Interviewer: What is the target?

Designer: An Actinomycetes 8-oxo-dGTP diphosphatase. Its site combines strands, loops and a short helical stretch, mixing hydrophobic and charged side chains.

Interviewer: The target sequence is: MAKVVVGAAIVRDGAVLAAQRSYPHQLAGYWELPGGQVEPGESEKDALRRECREELAVDVHIGHHLGGTDLPGGSLLRIYAATLTDPAREPVALEHAALRWVTGDALDDVDWLPGDRVLLPRLRTLIGSDPDAGPSATGLDVDPAGTAANITRTNQQRPGG

The starting 69-residue minibinder is: PPPPVTPEDQAEFDRLMAAIKDHYEFQGGGYEANPELVRRFDAAAARYRRLGWTELADQILMFFEVYQR

Backbone model:
Amino acid sequence: MAKVVVGAAIVRDGAVLAAQRSYPHQLAGYWELPGGQVEPGESEKDALRRECREELAVDVHIGHHLGGTDLPGGSLLRIYAATLTDPAREPVALEHAALRWVTGDALDDVDWLPGDRVLLPRLRTLIGSDPDAGPSATGLDVDPAGTAANITRTNQQRPGG
Amino acid sequence: PPPPVTPEDQAEFDRLMAAIKDHYEFQGGGYEANPELVRRFDAAAARYRRLGWTELADQILMFFEVYQR
């Protein structure tokens, strides 16, 4: 049966969170955007929230649909932009071998799973390849859909922000 | 890009992908792997990488992304 697999492009300060697979041995060592399969009766955004809690011990705000990749058997990988609801809470590798905050210049240095690799241009645009784009203030500036407001909402409660 | 795949290797790839798909769909998609099928899958991926057929090896990885992610 065809599956929908969701992944979160969690962005912070010009970087996206990559998670290194620990299993199965075929995938071990490759990097992915954290996520998993959507369960029956579950929305894609709820699946992402559940997976981020299970895999990383964090809550996320889910932003816009960033893009997708066709997977074998008619399945889909669907990636959403996301931010941490609580920026003081650091993600924890509960199921992955490692976590890494990857800047745009470093995206090509990561050994991404093939499904995620096709999205690298979208990831680069999302995290901003221009350091003058405002490291603390603007967030996502290339998508007019308004998902940057969700990202900036996670930061609007900070006194120093 | 990788060099072209031979027709014989394409046919073997197609059979392997069909076998693993049937296993996951027929068996309910659990982690109770058929060890011989897993060994064939691993051997094929390694061989394709050695020969420079990285796109075929990547498709094997993408199959695991569907069922193991």

Designer: All structures and binding effects here are computed rather than measured, and may be mistaken. Edited residues belong to the binder, and the partners they touch to the target. Each mutant builds on the best design so far, the parent sequence.

Interviewer: In helix 3, Met62 rests against target Leu71, Pro72 and Pro114, while Gln68 contacts Arg21 and Pro24. What is the predicted effect of Met62→Leu/Gln68→Met?

Designer: Neutral, so neither edit stays. Leucine loses Leu71 but keeps both prolines. Position 68 retains its contacts, plausibly because it hydrogen-bonds to Arg21 through its backbone.

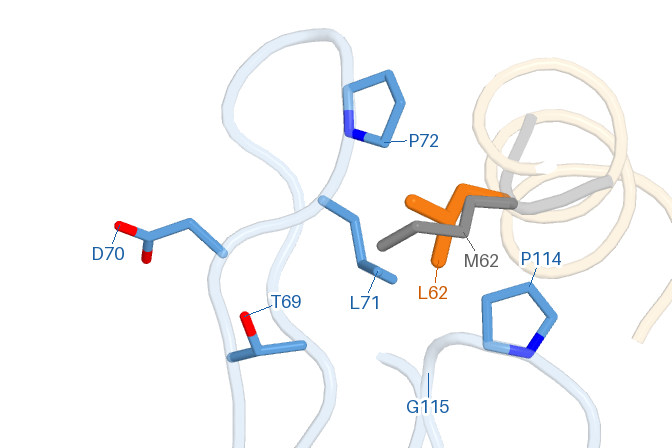
Met62→Leu near target Leu71, Pro72 and Pro114, with the old side chain gray, the new orange and target residues blue. Dashes in these pictures mark polar contacts in a single prediction; only those that persist from model to model count as bonds in the text.

Interviewer: Val38, in helix 2, only grazes target Gln26. Following Val38→Asn, how does the binder compare with the parent sequence?

Designer: It is predicted to bind better, and the edit carries forward. Asparagine also just grazes Gln26, but binder Tyr31 gains contacts with target Pro24 and His25, so the benefit may be indirect.

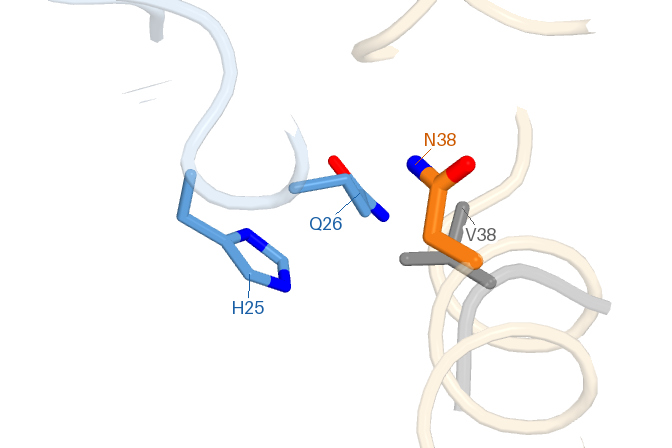
Val38→Asn beside target His25 and Gln26.

Interviewer: Ala45, in helix 2, has no steady partner, and Phe63, in helix 3, meets target Pro72. Does Ala45→Leu/Phe63→Leu at least match the parent sequence?

Designer: Yes, and surpasses it in the prediction, so both edits stay. Leu63 keeps Pro72, Leu45 brushes target Tyr30, and binder Arg49 gains a hydrogen bond to that tyrosine. The helices may sit better, but neither edit can take sole credit.

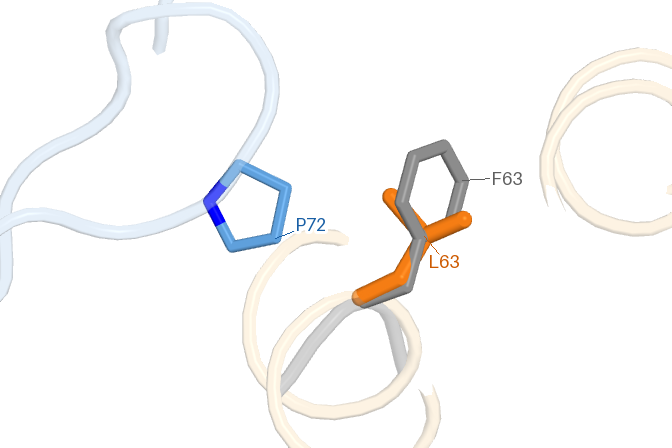
Phe63→Leu beside target Pro72.

Interviewer: In helix 3, Asp58 touches target Pro114 and salt-bridges Arg117. Glu65 touches Leu113 and hydrogen-bonds to the Gly115 backbone. Is Asp58→Ser/Glu65→Thr stronger, weaker or unchanged?

Designer: A weaker binder, as modelled. Serine keeps Pro114 and threonine meets Leu71, but both polar links vanish. That probably outweighs relieving the repulsion between binder Glu65 and target Asp116.

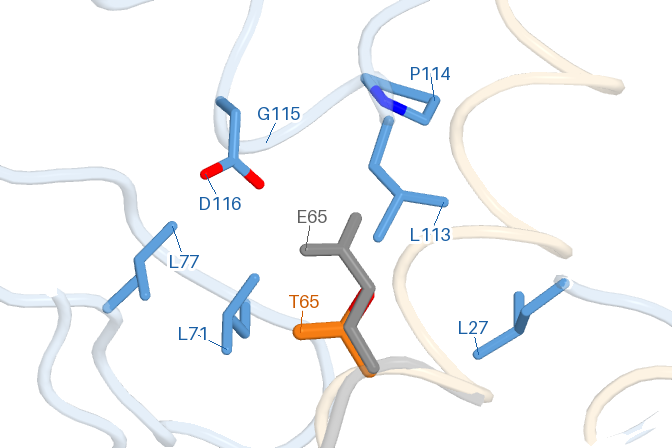
Glu65→Thr among target Leu71, Leu113, Gly115 and Asp116.

Interviewer: Tyr24, in helix 1, makes no lasting contact. The terminal Arg69 salt-bridges target Glu32 and Asp116 and lies against Val5, Leu77 and Leu113. Would Tyr24→Asn/Arg69→Gly bind weaker or stronger?

Designer: Weaker, the prediction says. Asn24 scarcely reaches Lys3, and Gly69 only skims Tyr23. Removing arginine from between two acids is the likely cost, although the edits aren't separated.

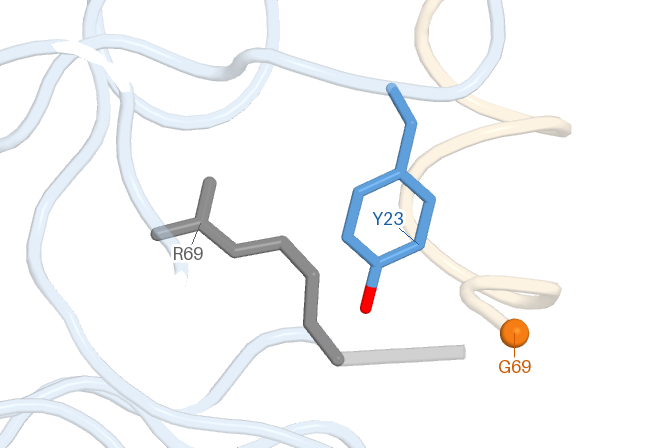
Arg69→Gly near target Tyr23, with the old binder overlaid on the new pose.

Interviewer: Asp42, in helix 2, hydrogen-bonds to target His25. Does Asp42→Leu make the association less stable?

Designer: Yes, it is predicted to be far less stable. Leucine lies against His25 and Gln26, but its side chain cannot hydrogen-bond, suggesting that this polar loop needs a polar partner here.

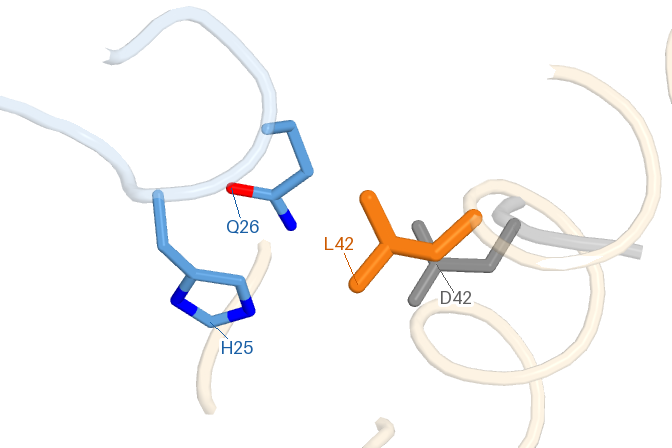
Asp42→Leu beside target His25 and Gln26.

Interviewer: Back to Asp58 and its salt bridge with target Arg117. What is the computed effect of Asp58→Pro?

Designer: Negative. Proline still touches target Pro114 but loses the bridge, as serine does, which points to the charge mattering. It may also strain helix 3.

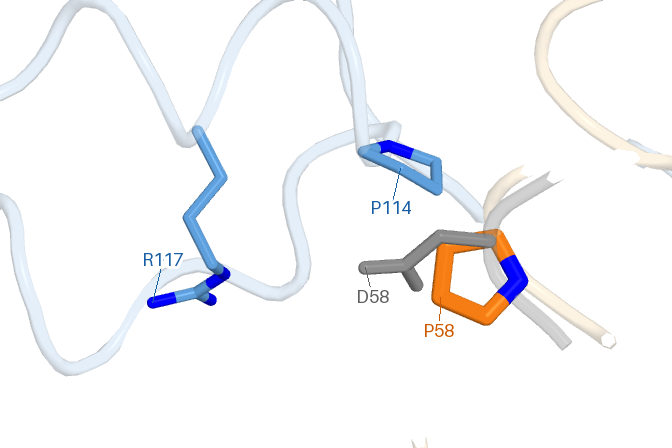
Asp58→Pro near target Pro114 and Arg117.

Interviewer: Asn38 now touches target His25 and hydrogen-bonds to Gln26, while Leu63 covers Pro72. How does Asn38→Ser/Leu63→Val compare with the parent sequence?

Designer: It is expected to bind worse. Serine keeps the Gln26 bond but loses His25, and valine hardly reaches Pro72. Either shortening could be responsible.

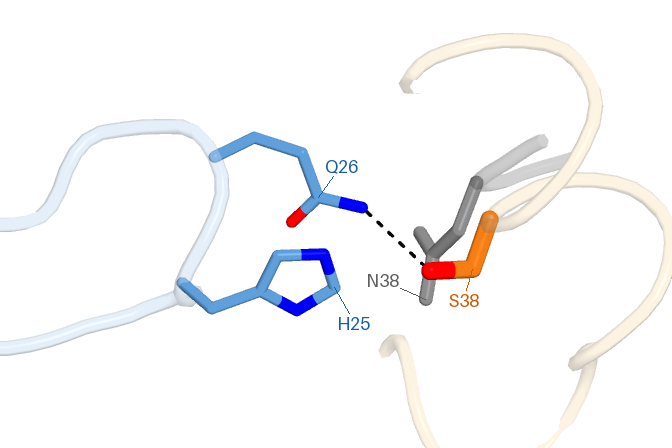
Asn38→Ser beside target His25 and Gln26.

Interviewer: Leu61, in helix 3, sits against target Tyr30 and Pro114, and Glu65 bonds to Gly115. I need something as good as the parent sequence. Does Leu61→Val/Glu65→Phe clear that bar?

Designer: No, its predicted binding falls short. Valine keeps both partners, and phenylalanine reaches Val5, Leu27, Leu71 and Leu113. The added hydrophobic contact apparently cannot offset the lost hydrogen bond or the smaller residue at 61.

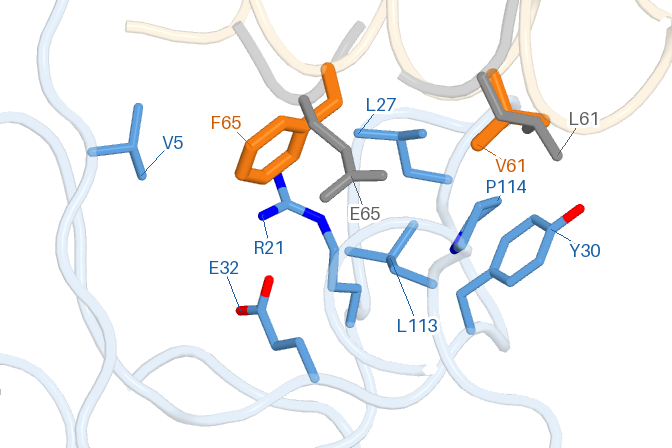
Leu61→Val/Glu65→Phe among target Val5, Leu27, Tyr30, Leu113 and Pro114.

Interviewer: Tyr31, in a binder loop, touches target Tyr23, and Leu63 touches Pro72. Which bin takes Tyr31→Phe/Leu63→His: stronger, weaker or no change?

Designer: No change is predicted, so the parent sequence stands. Phenylalanine shifts to Gln26, and histidine keeps Pro72, perhaps because it has the reach that valine lacks.

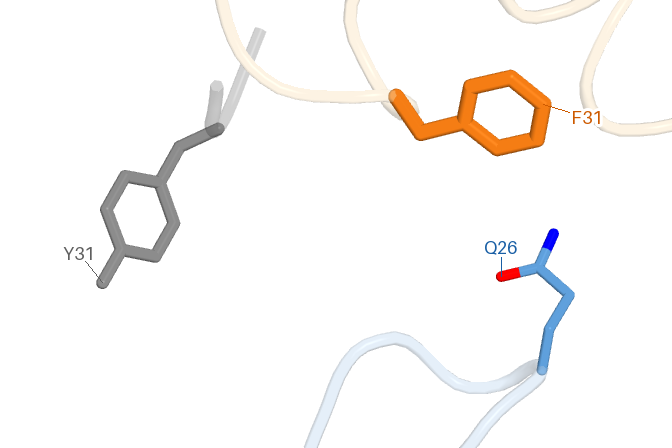
Tyr31→Phe near target Gln26, with the old binder overlaid on the new pose.

Interviewer: Gln59, in helix 3, only skims target Pro72. Would Gln59→Ile bind weaker or stronger?

Designer: Probably neither; the two are modelled as roughly equal, and the edit is dropped. Isoleucine settles against Pro72, but binder Glu65 loses its bond to target Gly115, among other shifts that may cancel out.

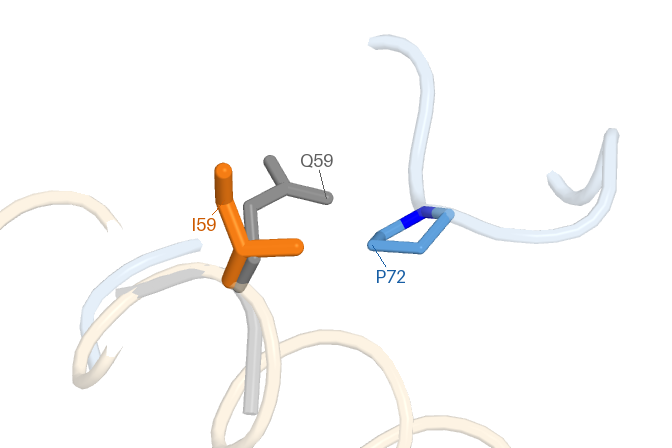
Gln59→Ile beside target Pro72.

Interviewer: Arg49, in helix 2, hydrogen-bonds to target Tyr30, and Met62 spans Leu71, Pro72 and Pro114. Does Arg49→Met/Met62→Gln destabilize the association?

Designer: Yes, according to the prediction. Met49 finds no steady partner, and Gln62 trades Leu71 for Gly115. Either the missing bond or a polar amide on a hydrophobic patch could explain it.

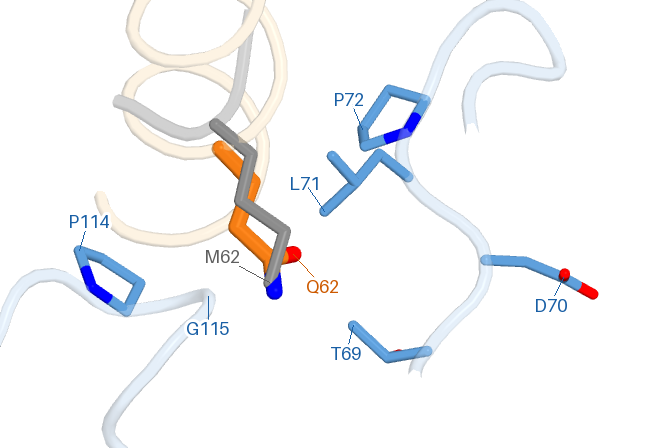
Met62→Gln near target Leu71, Pro72, Pro114 and Gly115.

Interviewer: Val66, in helix 3, nestles against target Leu71 and Ser75, and its backbone bonds to Gln37. A verdict on the predicted effect of Val66→Trp?

Designer: Negative. Tryptophan keeps Leu71 but loses Ser75, and the backbone bond moves to Lys3. The bulky ring probably displaces the end of the helix.

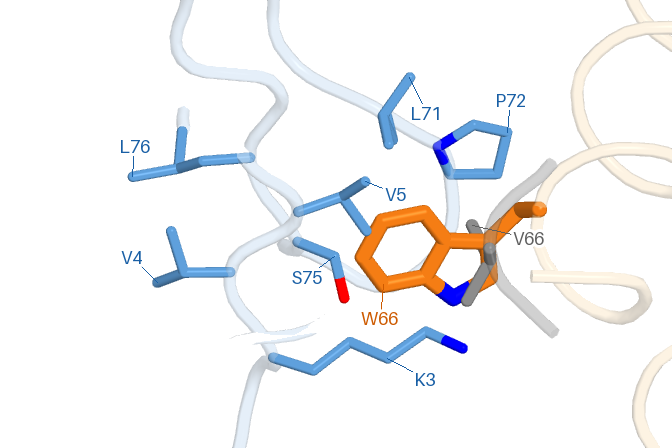
Val66→Trp among target Lys3, Leu71 and Ser75.

Interviewer: Phe41, in helix 2, leans on target Gln26. After Phe41→Val, how does the binder compare?

Designer: It is predicted to bind far better and becomes the parent sequence. Valine hardly touches Gln26, while binder Tyr31 and Asp42 gain hydrogen bonds to it and Leu45 moves against it. Removing the ring may relieve crowding, but those contacts also appear in weaker mutants, so they don't fully explain the gain.

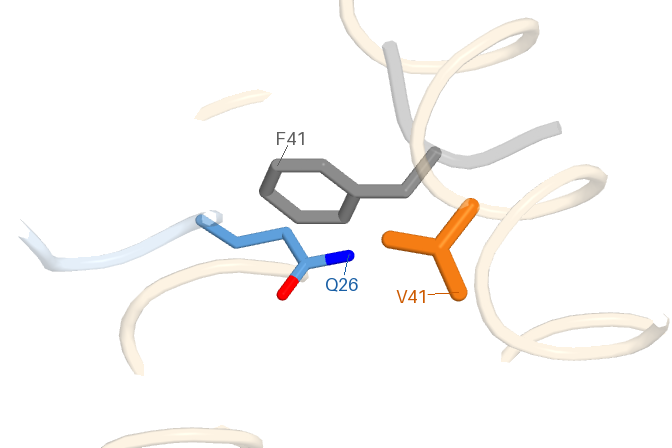
Phe41→Val beside target Gln26.

Interviewer: Tyr67, in helix 3, lies along target Lys3. Is Tyr67→Leu at least as good as this parent sequence?

Designer: No, its computed binding falls far short. Leucine leaves Lys3 and merely brushes Gln37, and binder Glu25 loses its bond to the target's Met1 backbone. A broad aromatic face probably suits lysine's long chain better.

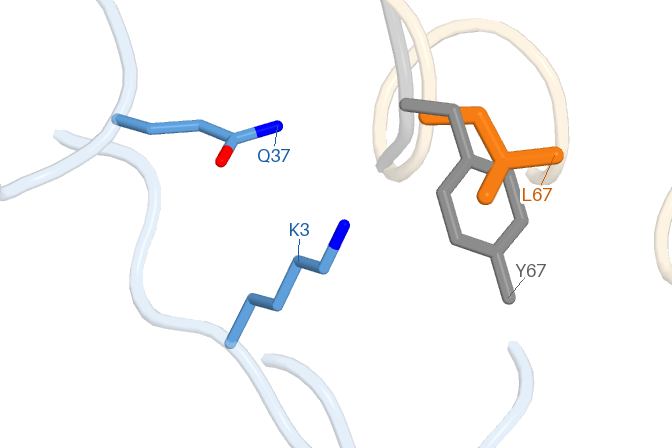
Tyr67→Leu near target Lys3 and Gln37.

Interviewer: Arg49 still bonds to target Tyr30, and Met62 covers Leu71, Pro72 and Pro114. How would you sort Arg49→Lys/Met62→Tyr: stronger, weaker or unchanged?

Designer: Much weaker, as predicted. Lysine keeps the bond, and tyrosine even adds Gly115 and a bond to the Asp70 backbone. However, binder Glu25, Leu61 and Val66 each lose a contact, so the larger ring may unseat its surroundings, though lysine could contribute.

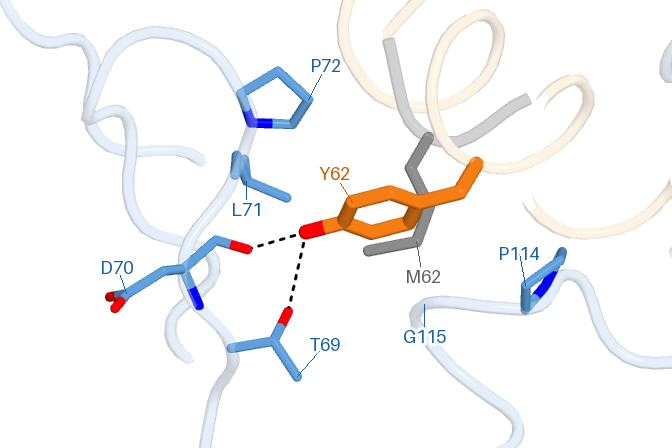
Met62→Tyr among target Asp70, Leu71, Pro72, Pro114 and Gly115.

Interviewer: Tyr31 now touches target Tyr23, Pro24 and Gln26, hydrogen-bonding to the last. Would Tyr31→Arg bind weaker or stronger?

Designer: Roughly equally, by the prediction, so tyrosine stays. Arginine keeps only Tyr23, but binder Asn38 and Asp42 regain bonds to target Gln26 and His25 respectively, which may compensate.

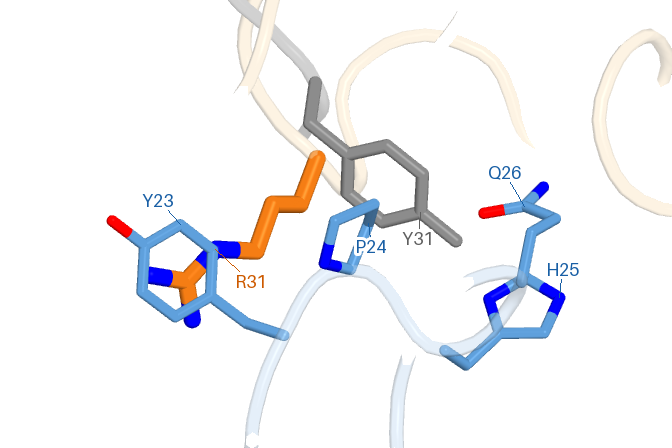
Tyr31→Arg near target Tyr23, Pro24, His25 and Gln26.

Interviewer: Which design comes out best overall?

Designer: The one carrying Val38→Asn/Phe41→Val/Ala45→Leu/Phe63→Leu. Its interface is confidently modelled, and it is predicted to bind far better than the start.

Its sequence is: PPPPVTPEDQAEFDRLMAAIKDHYEFQGGGYEANPELNRRVDAALARYRRLGWTELADQILMLFEVYQR

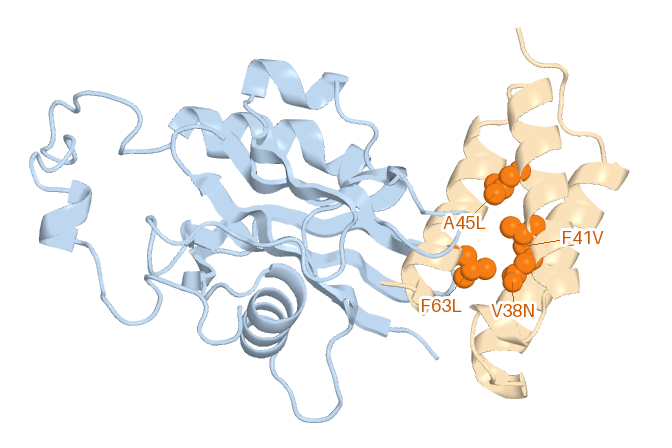
The final complex, with the target pale blue, the binder pale orange and side chains that differ from the start as orange spheres.

Interviewer: So what does this target want from a binder?

Designer: The predictions favor an interface carried by helix 3 and its tail, with a charged anchor at each end: binder Asp58 for target Arg117, and binder Arg69 for target Glu32 and Asp116. Between them, they favor medium-sized hydrophobic side chains at 61, 62 and 63 over the target's Leu71, Pro72 and Pro114 patch, glutamate at 65, a compact valine at 66, and tyrosine at 67 against target Lys3.

Facing the target's His25 and Gln26 loop, they favor hydrogen-bonding side chains, Asp42 and Asn38 on the binder, with a small residue at 41. Binder positions 31, 59 and 68 tolerate the replacements tried.

The predictions argue against removing the salt bridges, making 42 hydrophobic, or placing large rings at 41 and 66, and probably at 62 and 65. Extra contacts at one position can cost better ones elsewhere.